Side-chain changes in a minibinder against an EthD domain-containing protein

The site on this EthD domain-containing protein posed a problem of mixed chemistry. Aromatic and aliphatic side chains, which tend to pair with nonpolar surfaces, lay among charged and polar groups, which are costly to bury without a partner. A binder had to accommodate both across a surface of helix, strand and loop.

Target sequence: MSRPLGLPSLTGRGGTHGPPATLDHHAGNDTQQAHDAFLRIATNRRERTMIKVSILYPYREGGRFDVDYYCGTHMPLAAKLFGAALKGWSVDIGINAGPPGSPPPFVAAGHFLFDTADAFYEVFKPASDTLLADIPNYTDGGNGKILISEVKVTV

Starting binder sequence: NEEIKQSIFEIKEAIEVLEVVKKEGKKEEEDNFFVQYSNLIHRLDKDIYKQIKKLVDEYEKPDVSKEEKKEIIDKAIKLLKKLLKELEKEQ

Here is the predicted structure of the unmutated complex.
């Protein structure tokens, strides 16, 4: 029986000065293996900090932003082109800023989730011609601002 | 107008980023250039966009020397300066 492979782990450091890896006895071996497996899972979770790429479209008075096209065509096109590297996506539509009735600072935000920034870059560059050419189909001109973030906490 | 002024500012910023990449060559700055500026360049001039993307592809090849990388960056800067001059005429 093979447990799911060892995740990247700090347990190597915690165990390097203990007894040899062959472990001294079966009962102690089982306990040490359980602790090591737990540390690998916990360490692996932290080492898998995701990357979020956000395209934030500033609000423009009188500007066009076609929400139905963005949500129903552009973002699915991006997801198709990014393929398995893309771990999730979402769209936010701005409601307000703070003062009631004021326009939002961003009319929309598209978000893409990746394992690493390199994973994003590797699929973005070959997709860029198609995705950038599609932009006029849903907006009439503002540059989206691009925020690349580490996702530190998800609940 | 304000959109042209903002585009001028951002193209100047893009040139400054390439000058840093030329001098220091940090990988994060190399990848970030295309991610951050390709949309603006594409919107402003599709032919310059295509030339920039080709230069990025050349830069990323595994057999490119440091001297060749600097030459590629100089070509990209020249293209962005050409774009900048076109924008400044419309200002």
């Amino acid at each position: 029986m093979s447990r799911p492979l060892g995740l990247p782990s700090l347990t190597g450091r915690g165990g390097t000065h203990g007894p040899p890896a062959t472990l001294d006895h079966h009962a102690g071996n089982d306990t040490q293996q359980a602790h090591d497996a737990f540390l690998r899972i916990a360490t692996n979770r932290r080492e898998r900090t995701m990357i979020k790429v956000s395209i934030l479209y500033p609000y423009r008075e009188g500007g066009r932003f076609d929400v139905d096209y963005y949500c129903g065509t552009h973002m699915p096109l991006a997801a198709k082109l990014f393929g398995a590297a893309l771990k999730g996506w979402s769209v936010d539509i701005g409601i307000n800023a703070g003062p009631p009735g004021s326009p939002p600072p961003f009319v929309a935000a598209g978000h893409f989730l990746f394992d690493t920034a390199d994973a994003f870059y590797e699929v973005f560059k070959p997709a860029s011609d198609t995705l950038l050419a599609d932009i006029p189909n849903y907006t009439d001109g503002g540059n989206g601002k691009i925020l690349i973030s580490e996702v530190k906490v998800t609940v | 107008n304000e959109e042209i002024k903002q585009s001028i500012f951002e193209i100047k910023e893009a040139i400054e980023v390439l000058e840093v990449v030329k001098k220091e060559g940090k990988k994060e700055e190399e990848d970030n250039f295309f991610v951050q500026y390709s949309n603006l360049i594409h919107r402003l001039d599709k032919d310059i966009y295509k030339q920039i993307k080709k230069l990025v592809d050349e830069y990323e090849k595994p057999d490119v020397s440091k001297e060749e990388k600097k030459e590629i960056i100089d070509k990209a800067i020249k293209l962005l300066k050409k774009l900048l001059k076109e924008l400044e005429k419309e200002q």

The starting design, a helical minibinder of 91 residues, met the target mainly through its second and third helices. All structures and binding outcomes came from computation, and none was measured experimentally. Every change was made in the binder, and each mutant was built from and compared with the best design so far.

Mutant 1. The combination N32→D, S38→V and K53→R was strongly disfavored by the calculation. In helix 3, K53 had formed a salt bridge with target D129 and hydrogen bonds to target S128 and the K125 backbone, whereas N32 and S38 in helix 2 had only grazed the target. The mutant could not be placed reliably. The bulkier arginine may have fitted that polar network poorly, but its effect was not isolated.

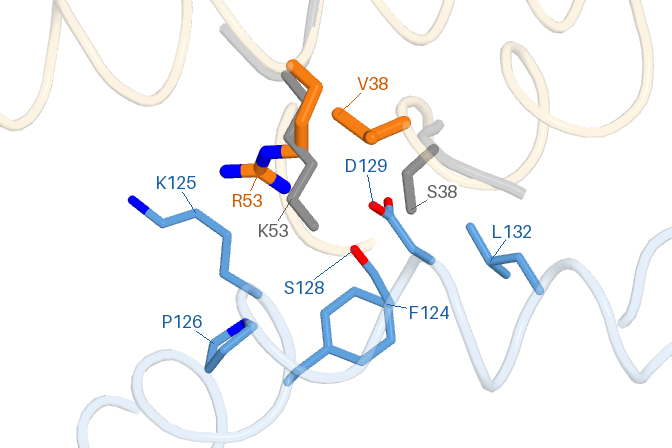
K53→R and S38→V overlaid on the earlier pose near target K125, S128, D129 and L132, with old side chains gray, new ones orange and target residues blue. Here and below, any dashes link polar atoms that lie close in one sampled model; only those that persist from model to model count as bonds in the text.

Mutant 2. The calculation favored H42→F. The histidine in helix 2 had rested against target L132, and the phenylalanine contacted both L132 and A133. A wholly nonpolar ring probably suited these aliphatic neighbors better than a polar imidazole. This mutant became the best design so far.

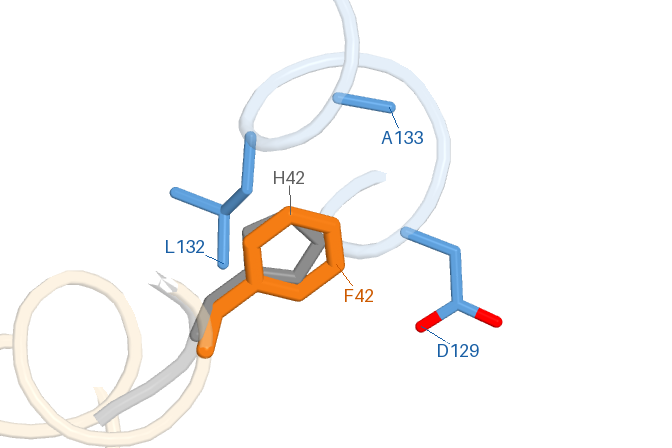
H42→F beside target D129, L132 and A133.

Mutant 3. Q36→M was disfavored. The glutamine in helix 2 had hydrogen-bonded to the backbone of target I146, in a strand. Methionine lay against target I146 and I148 but could not make that bond, suggesting that the polar link was worth more than the added nonpolar contact.

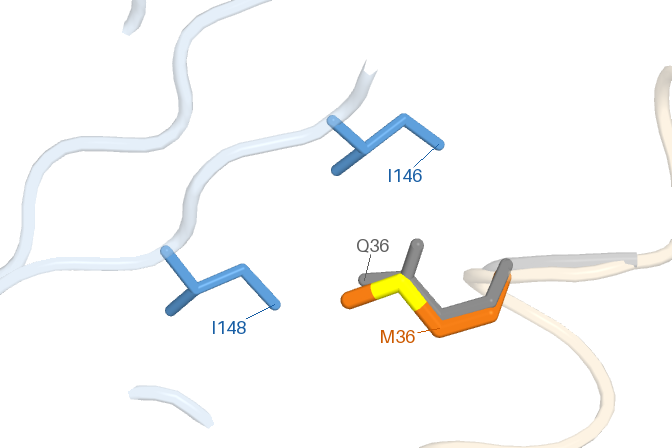
Q36→M beside target I146 and I148.

Mutant 4. Together, F34→S and V35→A were heavily disfavored. In helix 2, F34 had covered target F124, K125 and S128, while V35 had nestled among target F120, Y121, F124 and I146. No dependable complex was predicted. Shrinking both side chains presumably removed much of the hydrophobic center of the interface, although their separate contributions were unknown.

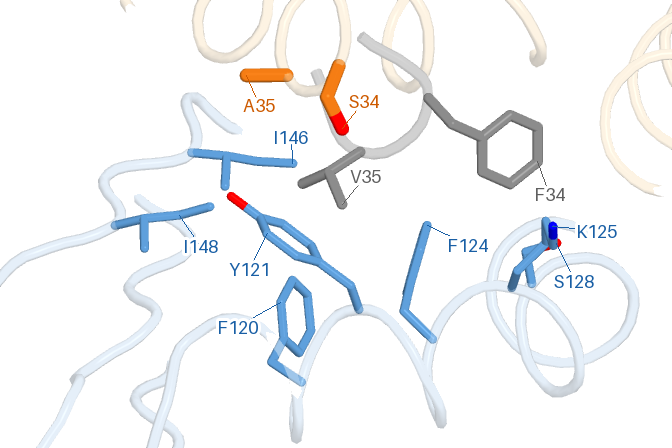
V35→A and F34→S overlaid on the earlier pose near target F120, Y121, F124, K125 and I146.

Mutant 5. The calculation was indifferent to N39→S, and the change was not kept. The asparagine in helix 2 had touched target L132 and hydrogen-bonded to target N143. Serine retained only packing against N143. The binder also shifted, bringing its F34 and E60 against target Y121, which may have offset the losses.

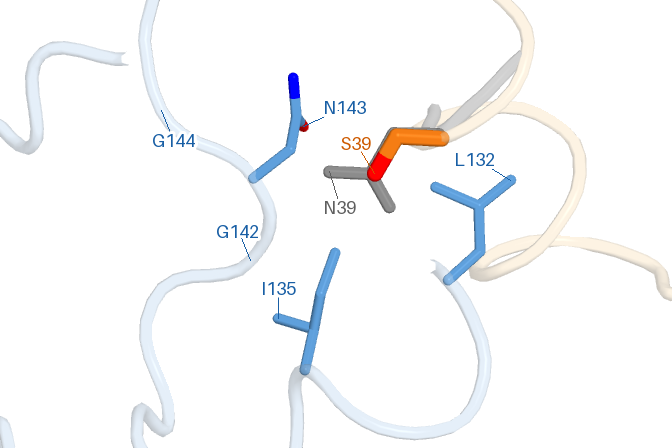
N39→S near target L132, I135, G142 and N143.

Mutant 6. N32→Y, Y49→S and E60→Y were strongly disfavored as a set. In helix 3, Y49 had hydrogen-bonded to target S128 and D129 and leaned on target L132, and E60 had paired with target K125. N32 had brushed target Y121 and I148. The mutant's position was uncertain, so lost polar contacts and crowding by the new rings were both possible causes.

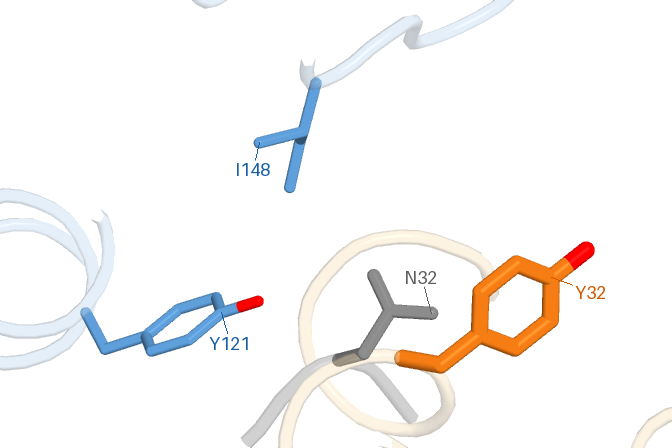
N32→Y overlaid on the earlier pose near target Y121 and I148.

Mutant 7. The calculation also strongly disfavored S38→E, L40→I and F42→Y together. In helix 2, S38 had sat just within reach of target F124 and L132, L40 had skimmed target N143, and F42 had covered target L132 and A133. No trustworthy pose emerged. A carboxylate and a hydroxyl introduced beside nonpolar residues may have been costly, but no single change could be blamed.

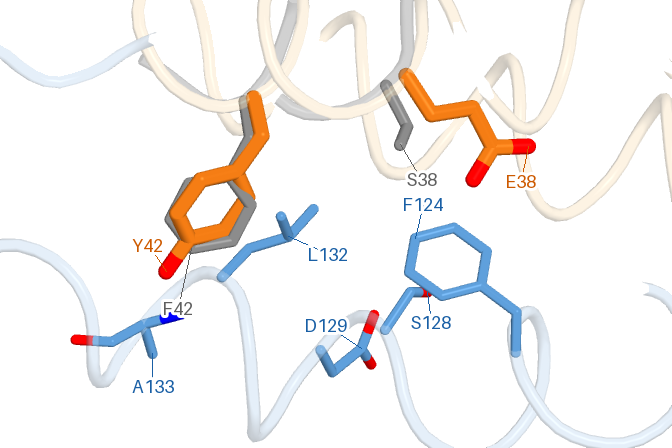
F42→Y and S38→E overlaid on the earlier pose near target F124, L132 and A133.

Mutant 8. N32→T, V35→L and R43→T were disfavored by a wide margin. Leucine stayed against target F120, Y121 and F124 but exchanged I146 for I148. Neither threonine made steady contact, whereas R43 in helix 2 had touched target G142 and hydrogen-bonded to target N143. The binder shifted, and its Q36 lost the bond to the target I146 backbone.

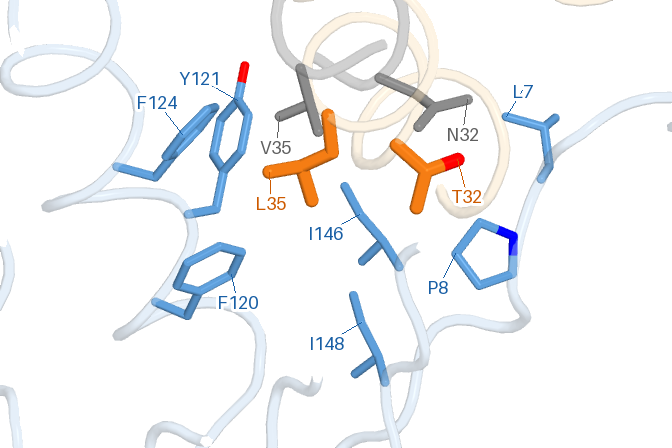
V35→L and N32→T near target F120, Y121, F124, I146 and I148.

Mutant 9. With N32 left intact, V35→L and R43→T remained strongly disfavored, so the change at position 32 was not needed for a large loss. Leucine again missed target I146, threonine scarcely reached target N143, and the backbone bond made by binder Q36 again disappeared. The longer leucine may have held helix 2 away from the strand, but the loss of the arginine could equally have been responsible.

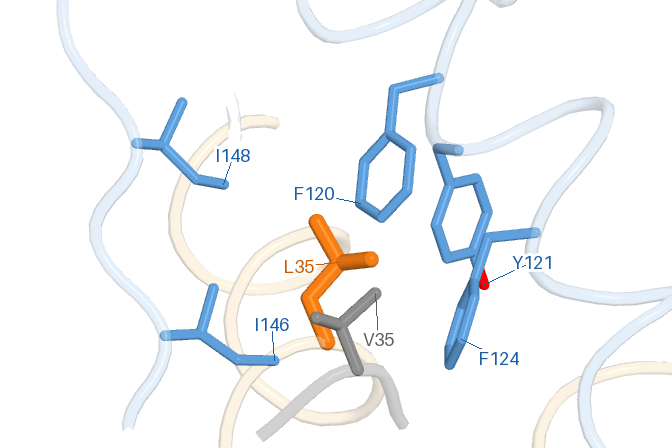
V35→L among target F120, Y121, F124, I146 and I148.

Mutant 10. D57→E left the prediction essentially unchanged and was not retained. The aspartate in helix 3 had formed a salt bridge with target K125, but the longer glutamate made no lasting contact. Binder D31 paired with K125 instead, and binder K27 with target E122, suggesting that these charge pairs could substitute for one another.

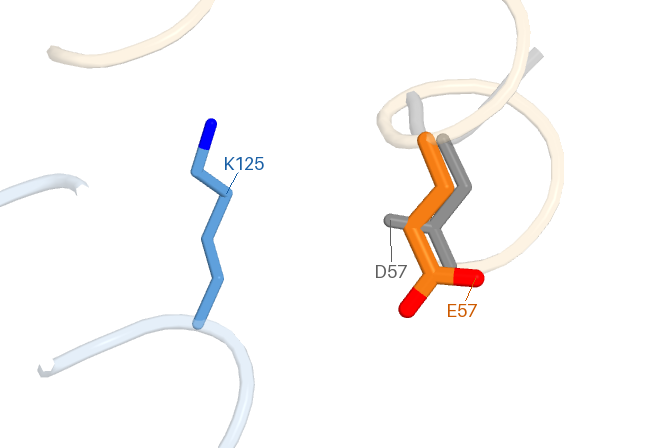
D57→E near target K125.

Mutant 11. E28→D was neither favored nor disfavored, and E28 was kept. Both acids only brushed target Y121 from helix 2, so shortening this peripheral side chain apparently altered little.

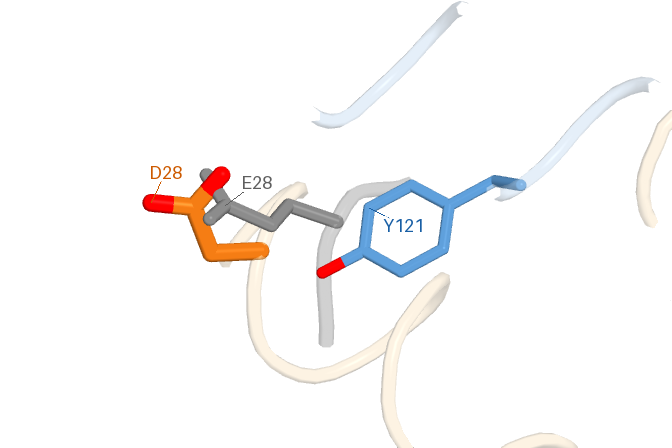
E28→D near target Y121.

Mutant 12. The pair V35→Y and F42→I was sharply disfavored. V35 had fitted among target F120, Y121, F124 and I146, and F42 had lain over target L132 and A133. The mutant had no reliable placement. Tyrosine was plausibly too large for the space that valine filled, though losing the ring at position 42 may also have mattered.

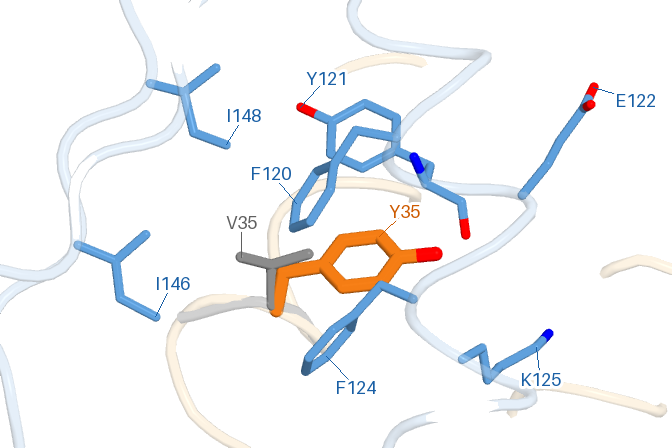
V35→Y overlaid on the earlier pose among target F120, Y121, F124 and I146.

Mutant 13. E10→L with L40→V was favored by the calculation. In helix 1, leucine packed against target N143, which the glutamate had only grazed, while position 40 stayed marginal to that same residue. Binder Y49 gained a hydrogen bond to the target D129 backbone, and binder R43 lost contact with target G142. Closer packing on the loop may have helped, but the changes were not tested separately. Both were carried forward in the best design so far.

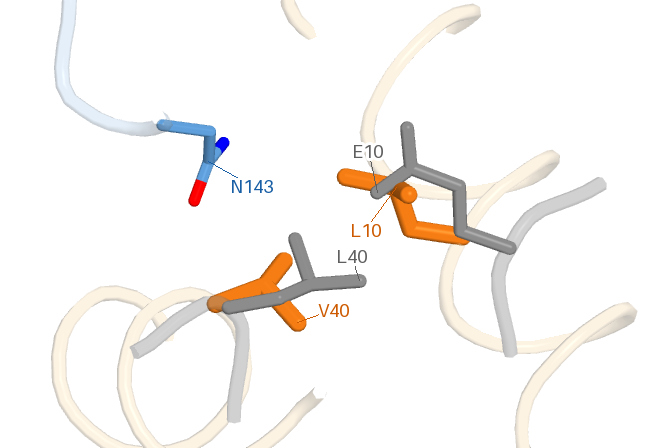
E10→L and L40→V beside target N143.

Mutant 14. The calculation favored the combination E19→K, E30→L and N39→Y. Positions 19 and 30 made no steady target contact before or after. Tyrosine at position 39 gave up the asparagine's hydrogen bonds to target N143 and the G142 backbone, and instead spanned target L132, I135 and N143. Broader nonpolar coverage was a plausible explanation, although indirect effects of the other changes could not be excluded. The best design so far now included all three.

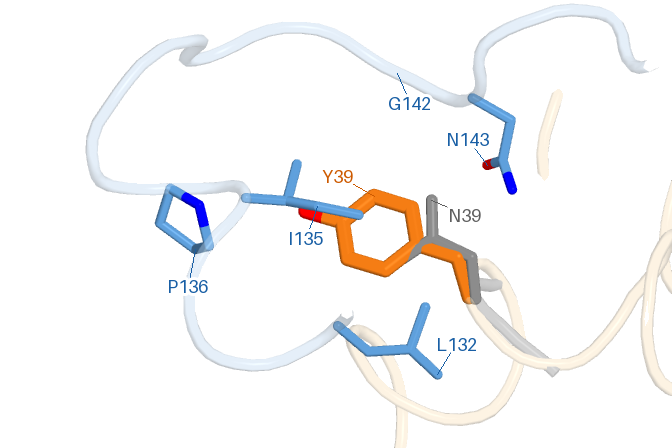
N39→Y near target L132, I135, P136, G142 and N143.

Mutant 15. Q6→E, K23→A and E60→D made no appreciable difference to the prediction and were set aside. In helix 1, E6 came just within reach of target N143, and position 23 stayed clear of the target. D60 preserved the salt bridge with target K125. Binder K53, V56 and D57 stopped packing against that lysine, but binder D31 gained a salt bridge to it, perhaps in compensation.

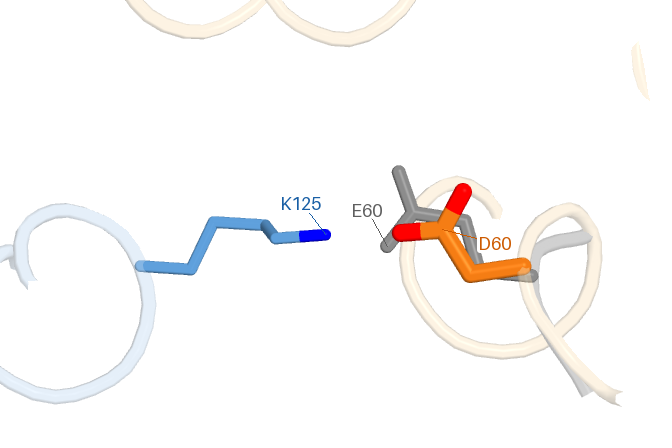
E60→D beside target K125.

Mutant 16. L10→I, F34→I and D57→K were disfavored in combination. I10 had a looser hold on target N143, and I34 kept target F124 and K125 but no longer reached S128. K57 made no steady contact, having replaced an acid that paired with target K125 by a like charge. Binder R43 also lost its hydrogen bond to target N143. Any of these losses could have contributed.

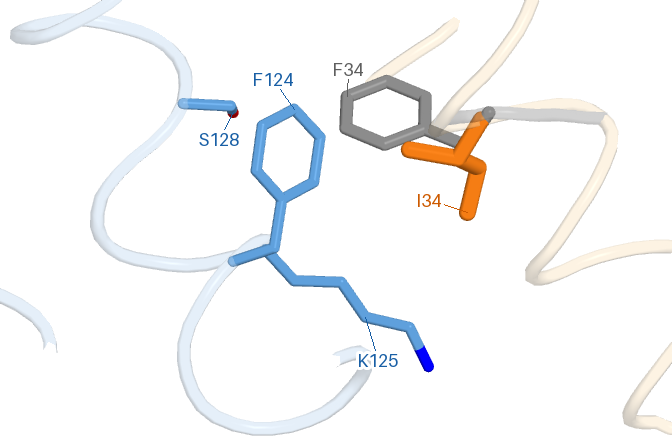
F34→I near target F124, K125 and S128.

Mutant 17. V35→E with V40→D was strongly disfavored by the calculation. The glutamate lay against target F120, F124 and I146 and lost Y121, while the aspartate made no persistent contact. The hydrogen bonds from binder Q36 and R43 vanished, as did the packing of binder L10 on target N143. Burying a carboxylate among nonpolar residues was a likely cost, though it was not tested alone.

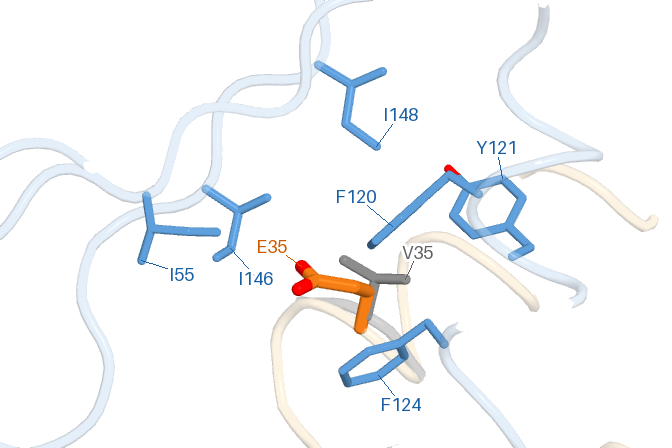
V35→E among target F120, Y121, F124, I146 and I148.

Mutant 14 was the best design overall, carrying E10→L, E19→K, E30→L, N39→Y, L40→V and H42→F. The calculation strongly favored it over the starting design and predicted its interface with confidence.

Final binder sequence: NEEIKQSIFLIKEAIEVLKVVKKEGKKEELDNFFVQYSYVIFRLDKDIYKQIKKLVDEYEKPDVSKEEKKEIIDKAIKLLKKLLKELEKEQ

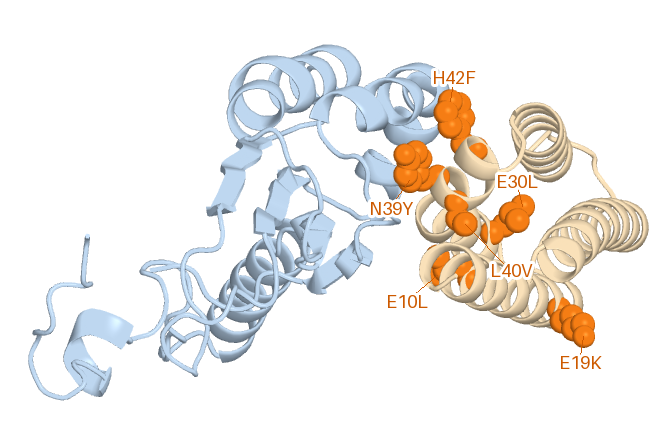
The final complex, with the target pale blue, the binder pale orange and side chains that differ from the start shown as orange spheres.

Overall, the predictions favored a nonpolar face on binder helix 2, bordered by specific hydrogen bonds. That face held an aromatic F34 over target F124 and K125, a compact V35 among target F120, Y121, F124 and I146, and an aromatic F42 on target L132 and A133. Binder Y39 across target L132 and I135 and binder L10 against target N143 extended the packing, although each arrived with other changes.

The favored polar contacts ran from binder Q36 to the target I146 backbone, from binder R43 to target N143, and from binder Y49 and K53 to target S128 and D129. Acids at binder positions 57 and 60 complemented target K125, and their exact length mattered little. The predictions argued against trading the Q36 hydrogen bond for nonpolar contact. They also disfavored every mutant that put a smaller, larger or charged residue at position 35, or replaced F34, F42, R43, Y49 or K53, with the caution that those changes were made only in combination.